Q: The target is a DUF5615 domain-containing protein from a Pyrinomonadaceae bacterium: MKKKILLDHCLDWRLERYLPGHKVVTALDMGWDKVKNGALLSLAEGESFEVFITADQNLQYQQNLSGRTISIIVLVTQRNVLASLIPLAPKVLLTLETIQPGELVEVSA

The starting binder is this nanobody, numbered sequentially: QVQLQESGGGLVQAGGSLRLSCAASGNPRDIEDMGWYRQAPGKEREFVAAIDFDDDTAYADSVKGRFTISRDNAKNTVYLQMNSLKPEDTAVYYCASGPWEYWGQGTQVTVSS

Modelled complex:
């Protein structure tokens, strides 16, 4: 099922190439690269984004996700470079099929 | 549009070494990111190593410190140097190129104890 995905500006935008079948837009392209996490999620919901993908592992401790329509996938990797993100993409694709509104799922190798 | 051809597989005793090669031809943008995957009988294909357009590398935990991915851009060839081989490394090794749309036919690596 096709999802509208917001990609955190700290992640390599080329990751989109490994997520076929989905609409991926970066926070940088939206002009949201300096927006704080809570405000970012609200902006994303306002633009009908369904999933936010980030490497910020602390998001679950900083934000109350109850009642949100946007879901979050947190990529857990040792290095934030494309080579390290690529092997996570199959698990991201599987997660996108089952993730529920307001859910946060961590994806690691 | 991309052709990938693996070579260098074979039979080796545990503790030995092999070097796999993957010769790539086609659109340069489609061969910027390259990787190695492997599939043992009865198991799902698993990630082994990747090298991206910036030459940054990543490895599966099971091969870190033993395997090294590298490439020679003049030859459009990616290598997997496999040292300290173990029987559990026995698998068909596949080369992939970006965004993992293109795959080679595979080369068999068998590590005997």
């Amino acid at each position: 099922m096709k999802k509208k995905i917001l990609l955190d500006h700290c992640l390599d935008w080329r990751l989109e190439r490994y997520l076929p079948g989905h609409k991926v837009v970066t926070a940088l392209d939206m002009g949201w690269d300096k927006v704080k996490n809570g405000a970012l999620l609200s902006l994303a919901e306002g633009e009908s984004f369904e999933v936010f993908i980030t490497a910020d592992q602390n998001l679950q401790y900083q934000q109350n996700l109850s009642g949100r329509t946007i879901s979050i996938i947190v990529l857990v990797t040792q290095r934030n470079v494309l080579a390290s993100l690529i092997p996570l993409a199959p698990k991201v694709l599987l997660t996108l099929e089952t993730i529920q509104p307001g859910e946060l799922v961590e994806v690691s190798a | 549009q991309v052709q990938l051809q693996e070579s260098g597989g074979g039979l080796v005793q545990a503790g030995g070494s092999l070097r796999l090669s993957c010769a790539a031809s086609g659109n340069p943008r489609d061969i910027e990111d390259m990787g190695w995957y492997r599939q043992a009988p009865g198991k799902e294909r698993e990630f082994v190593a990747a090298i991206d357009f910036d030459d940054d590398t990543a490895y599966a935990d099971s091969v870190k410190g033993r395997f090294t991915i590298s490439r020679d851009n003049a030859k459009n060839t990616v290598y997997l140097q496999m040292n300290s081989l173990k029987p559990e490394d026995t698998a068909v090794y596949y080369c992939a190129s970006g965004p993992w749309e293109y795959w080679g036919q595979g080369t068999q690596v068998t590590v005997s104890s």

A: Every structure and binding outcome here is a computed prediction, with nothing measured in an assay.

Q: The first design changes D to Y at position 52, T to V at 57 and W to L at 100. Binder D52 touches target L82 and A83, hydrogen-bonding to the A83 backbone. T57 makes a backbone hydrogen bond to target R79, and W100 rests against target Y18 and I86. Is the binder predicted to attach better?

A: No, far less well. No reliable bound arrangement emerges, so the three edits cannot be judged separately.

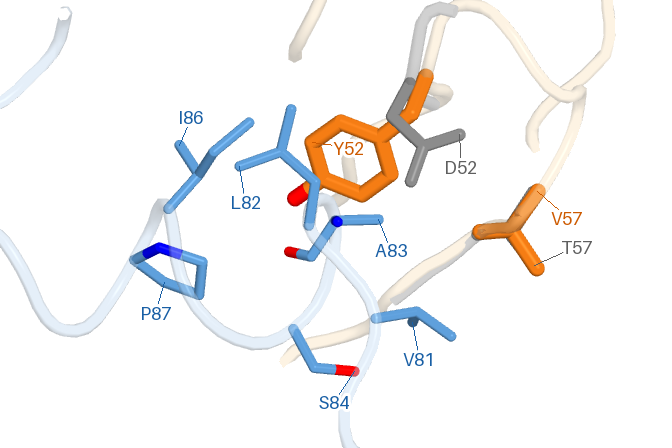
D to Y at 52 and T to V at 57, overlaid on the parent pose near target L82 and A83, with old side chains gray, new ones orange and target residues blue. Throughout, dashed lines are the polar contacts of just the one model drawn; the text counts only contacts that most of the models share.

Q: Take D to R at position 52 alone, again replacing the contacts with target L82 and A83. Stronger binder, weaker binder or no change?

A: A much weaker binder is predicted, with no dependable placement. Long, positive arginine probably cannot reproduce the short aspartate's fit and backbone hydrogen bond.

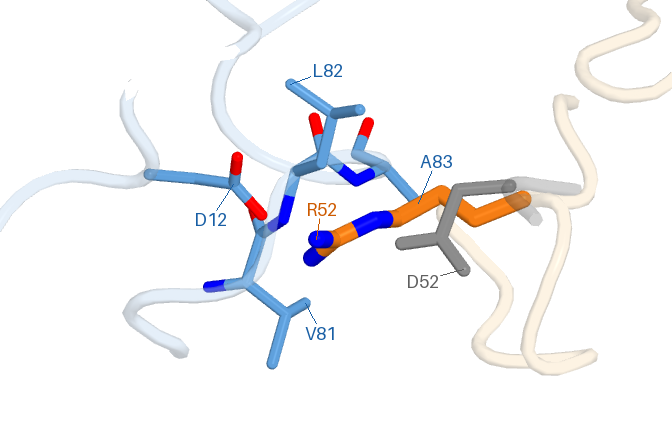
D to R at 52, overlaid on the parent pose near target D12, L82 and A83.

Q: In what direction, if any, does W to F at position 100 move binding? This CDR3 tryptophan lies against target Y18 and I86.

A: Upward, in the prediction. Phenylalanine keeps both contacts and adds target P90, perhaps because the smaller ring settles more easily against these helical residues. This design becomes the parent sequence.

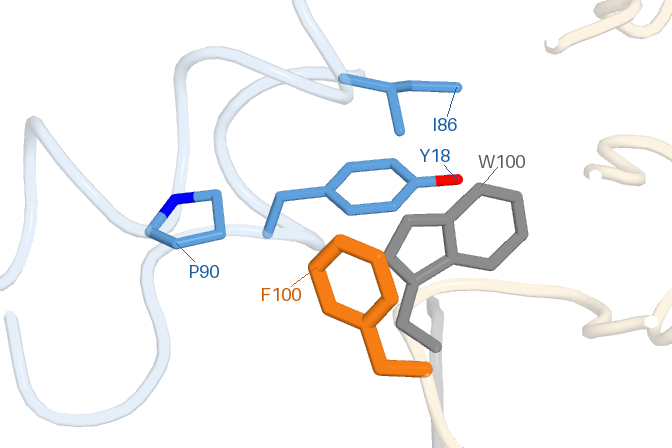
W to F at 100, with target Y18, I86 and P90.

Q: Is E to D at position 32 a predicted improvement on the parent sequence? The CDR1 glutamate currently only grazes target R17.

A: No, roughly equal. Aspartate forms a salt bridge with R17, but either acid offers the same charge, which may be why little changes. The edit is not kept.

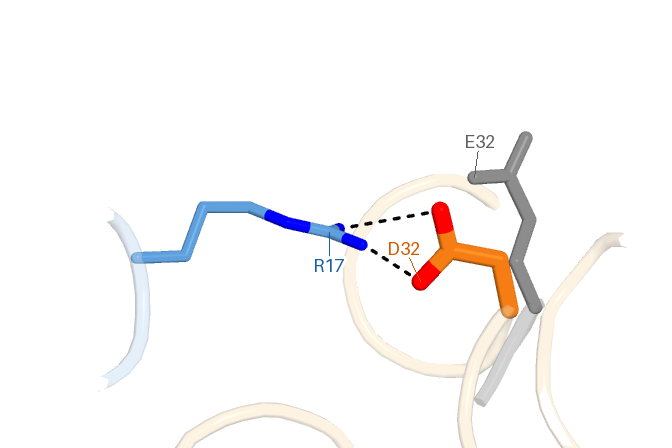
E to D at 32, with target R17.

Q: Does the binder attach better with D to V at position 56 and Y to N at 59? In CDR2, D56 pairs with the charge of target R79 and touches V81, while Y59 has no consistent contact.

A: No, it is predicted to attach less well. Valine still touches V81 and N59 remains unengaged. Binder D33 gains packing against target Y18, and binder D61 a hydrogen bond to target Q78. The lost salt bridge is a plausible cause of the decline, though the edit at 59 may contribute.

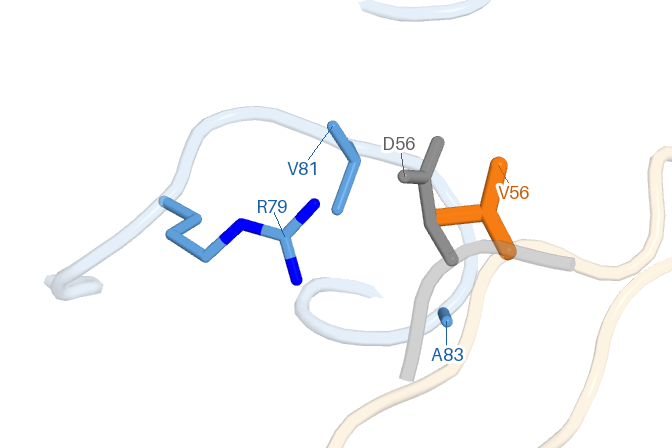
D to V at 56, with target R79 and V81.

Q: How would you classify D to F at position 56 with P to Y at 99: stronger, weaker or unchanged? D56 has its salt bridge to target R79 and contact with V81, and P99 in CDR3 sits against target R17 and Y18.

A: Much weaker, by prediction. F56 lies against R79 and V81 but offers no charge, and Y99 touches only Y18. Losing the salt bridge, the rigid proline or both could be responsible.

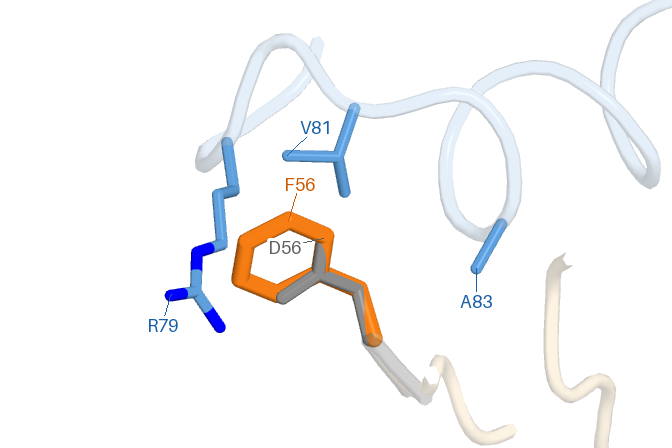
D to F at 56, with target R79 and V81.

Q: Which way, if at all, does binding move with G to R at position 98? This CDR3 glycine just brushes target Y18.

A: Predicted binding moves sharply downward. Both the arginine and binder D33 now pack against Y18, so the contacts do not explain the drop. The loop may need glycine's small size or backbone freedom.

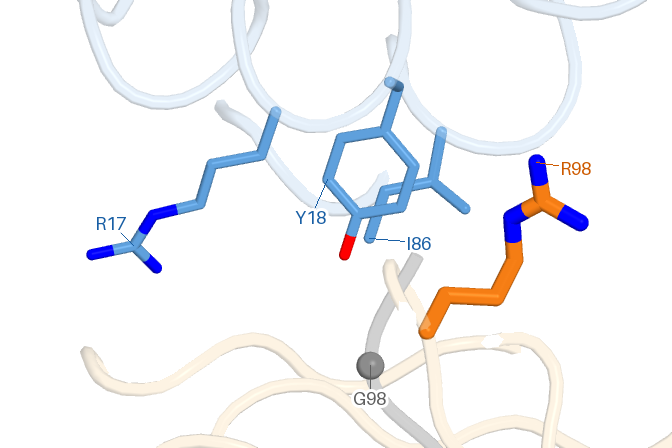
G to R at 98, with target R17, Y18 and I86.

Q: Consider D to Q at position 33, G to F at 98 and F to W at 100. D33 in CDR1 hydrogen-bonds to target Y18 and touches I86, G98 grazes Y18, and F100 meets Y18, I86 and P90. Does this improve on the parent sequence?

A: No, it is a large predicted step backward, without a trustworthy complex. Three larger side chains may crowd the area around Y18, but none can be singled out.

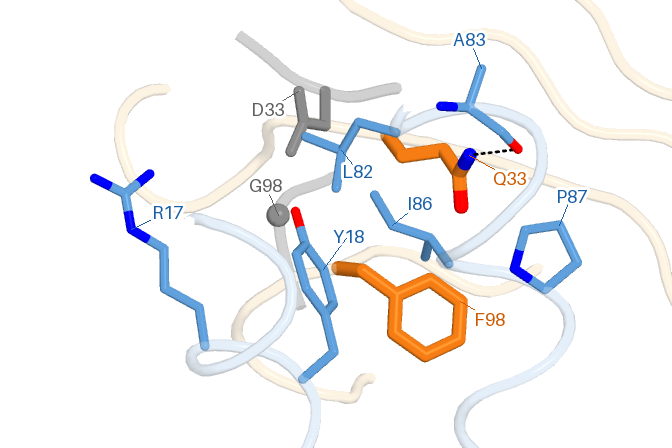
D to Q at 33 and G to F at 98, near target R17, Y18 and I86.

Q: Do A to P at position 50 and A to S at 58 help the binder attach? Both are in CDR2, where A50 hardly reaches target A83 and A58 rests on target A83 and S84.

A: No, predicted attachment is about as before. Proline touches target A83 and P87, and serine keeps both of alanine's contacts. These compact replacements seem tolerated together, but neither is kept.

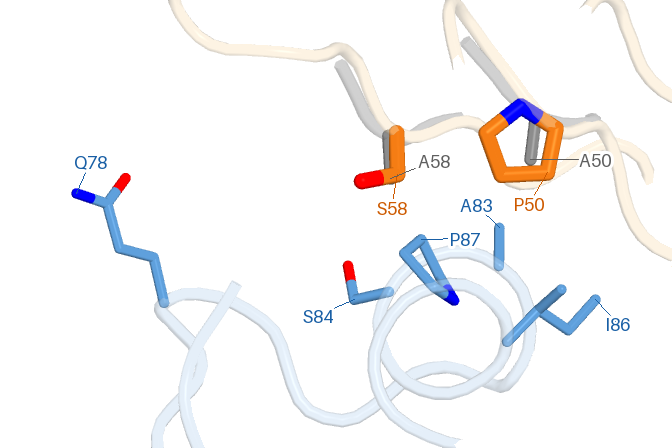
A to P at 50 and A to S at 58, with target A83, S84 and P87.

Q: F to V at position 53 replaces a CDR2 ring lying against target R14. Stronger binder, weaker binder or no change?

A: No change is predicted. Valine only skims R14, while binder D54 gains a salt bridge to it and also comes near the like charge of target D12. These effects may cancel, and the parent sequence stays.

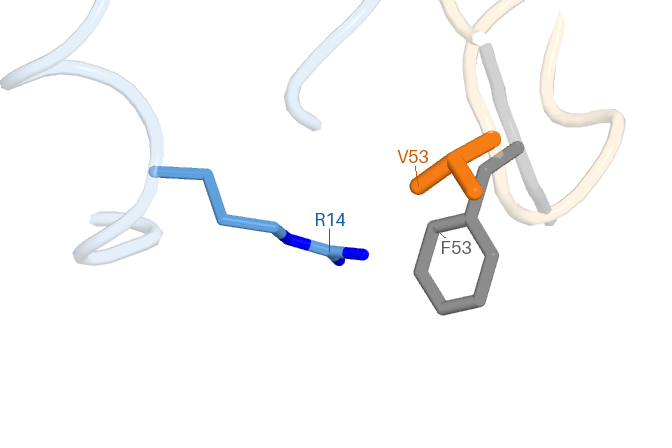
F to V at 53, with target R14.

Q: Where do A to F at position 58 and F to W at 100 take binding? A58 touches target A83 and S84, and F100 touches target Y18, I86 and P90.

A: Steeply downward in the prediction, with no convincing bound position. Earlier designs form a complex with W100, so I suspect the large ring at 58 lacks room, though it is not tried alone.

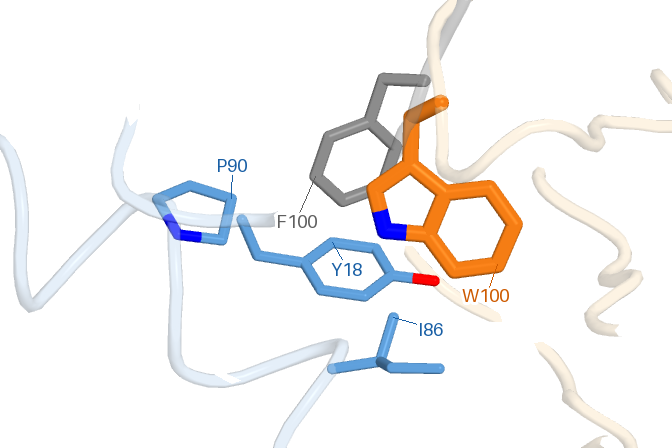
F to W at 100, overlaid on the parent pose near target Y18, I86 and P90.

Q: Now combine F to V at position 53, Y to H at 59 and F to R at 100. F53 lies against target R14, Y59 has no lasting contact, and F100 meets target Y18, I86 and P90. Is this an improvement?

A: Yes, a predicted improvement, and the new parent sequence. V53 skims R14, and binder D54 again pairs with R14 while sitting near target D12. Neither H59 nor R100 holds a consistent contact, so the contacts leave the gain unexplained. Since V53 alone is neutral, the other edits probably matter, separately or in combination.

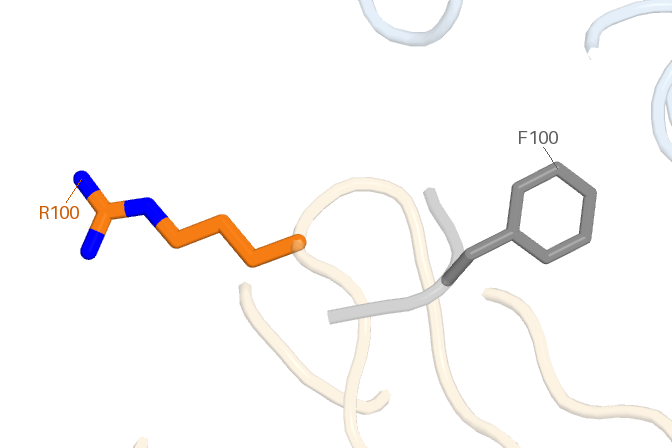
F to R at 100, with the old binder overlaid on the new pose and no target residue near enough to draw.

Q: Does the binder attach better with A to L at position 50 and D to Q at 54? A50 touches target A83, and D54 in CDR2 has its salt bridge to target R14 beside the negative D12.

A: Yes, it is predicted to attach better. Leucine reaches target A83 and I86, and glutamine hydrogen-bonds to D12 instead of pairing with R14. Binder V53 settles against R14, while D52 loses a hydrogen bond to the target's L82 backbone. Fuller hydrophobic packing and relief of charge repulsion could each help. Both edits enter the parent sequence.

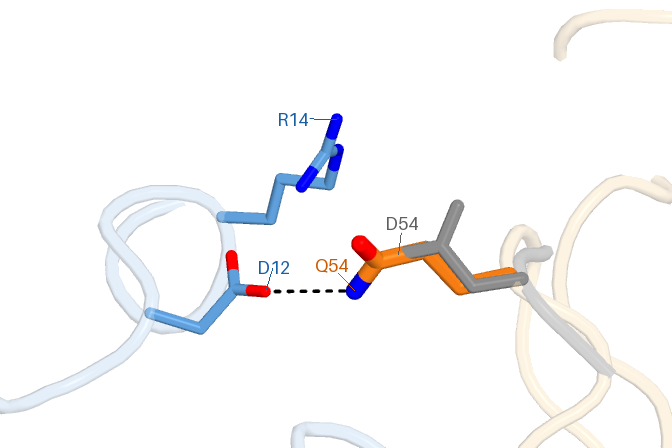
D to Q at 54, with target D12 and R14.

Q: Is L to W at position 50 stronger, weaker or unchanged? The leucine covers target A83 and I86.

A: Unchanged, by prediction. Tryptophan adds target P87, and binder D52 regains its bond to the L82 backbone. There is apparently room for bulk here, but no net benefit beyond leucine, which stays.

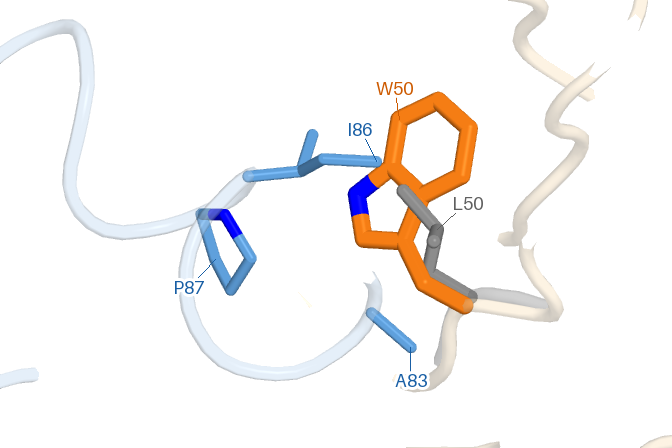
L to W at 50, with target A83, I86 and P87.

Q: In what direction, if any, do D to P at position 52 and D to S at 56 move binding? D52 touches target L82 and hydrogen-bonds to the A83 backbone, while D56 pairs with target R79 and touches V81.

A: Far downward in the prediction, with no reliable complex. Proline has no side-chain group for that hydrogen bond and serine has no charge for the salt bridge, so either loss could matter.

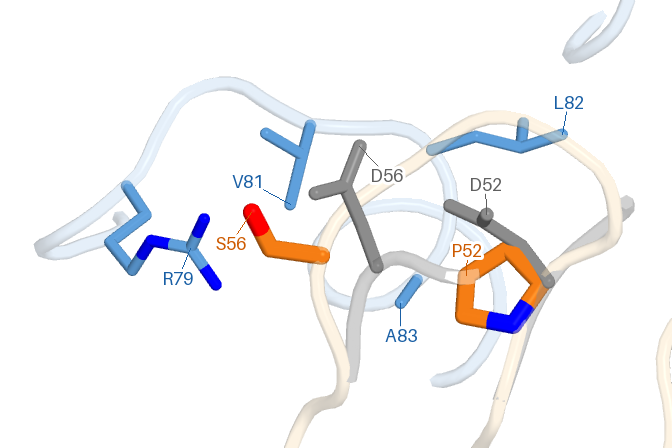
D to P at 52 and D to S at 56, overlaid on the parent pose near target R79, V81, L82 and A83.

Q: Do E to A at position 32 and P to F at 99 improve on the parent sequence? E32 now has a salt bridge to target R17, and P99 rests against R17 and Y18.

A: No, a large step backward is predicted, and the binder's placement is uncertain. Removing the acid or reshaping CDR3 may each undermine the hold around R17.

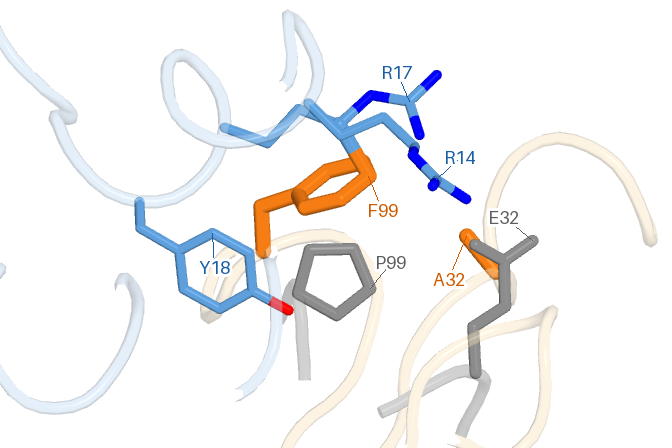
E to A at 32 and P to F at 99, near target R14, R17 and Y18.

Q: Which design is best overall?

A: The one with binder L50, V53, Q54, H59 and R100. It has a confidently modelled interface and is predicted to bind far better than the starting nanobody: QVQLQESGGGLVQAGGSLRLSCAASGNPRDIEDMGWYRQAPGKEREFVALIDVQDDTAHADSVKGRFTISRDNAKNTVYLQMNSLKPEDTAVYYCASGPREYWGQGTQVTVSS

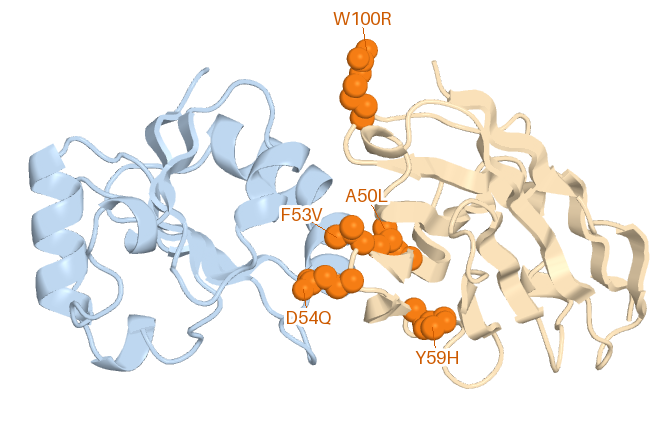
The final complex, with the target pale blue, the binder pale orange and side chains that differ from the start as orange spheres.

Q: What does this target want from a binder?

A: The predictions favor a CDR2 fitted to the target's stretch from R79 to P87. That means aspartate at binder 52 for the A83 backbone, aspartate at 56 for R79, a small residue at 58, and a hydrophobic one such as leucine at 50 against A83 and I86. Binder F47, T57 and K64 add contacts with target P87, R79 and Q78, respectively.

Around target D12 to Y18, they favor neutral, polar glutamine at binder 54, valine or phenylalanine at 53, an acid at 32 facing R17, and D33 hydrogen-bonding to Y18. In CDR3 they favor keeping G98 and P99, while position 100 needs no aromatic contact.

The clearest things to avoid are arginine at 52 or 98, each predicted to be very costly alone. Losing the acid at 56 and placing rings at 58, 98 or 99 also accompany poorer predictions, though always alongside other edits.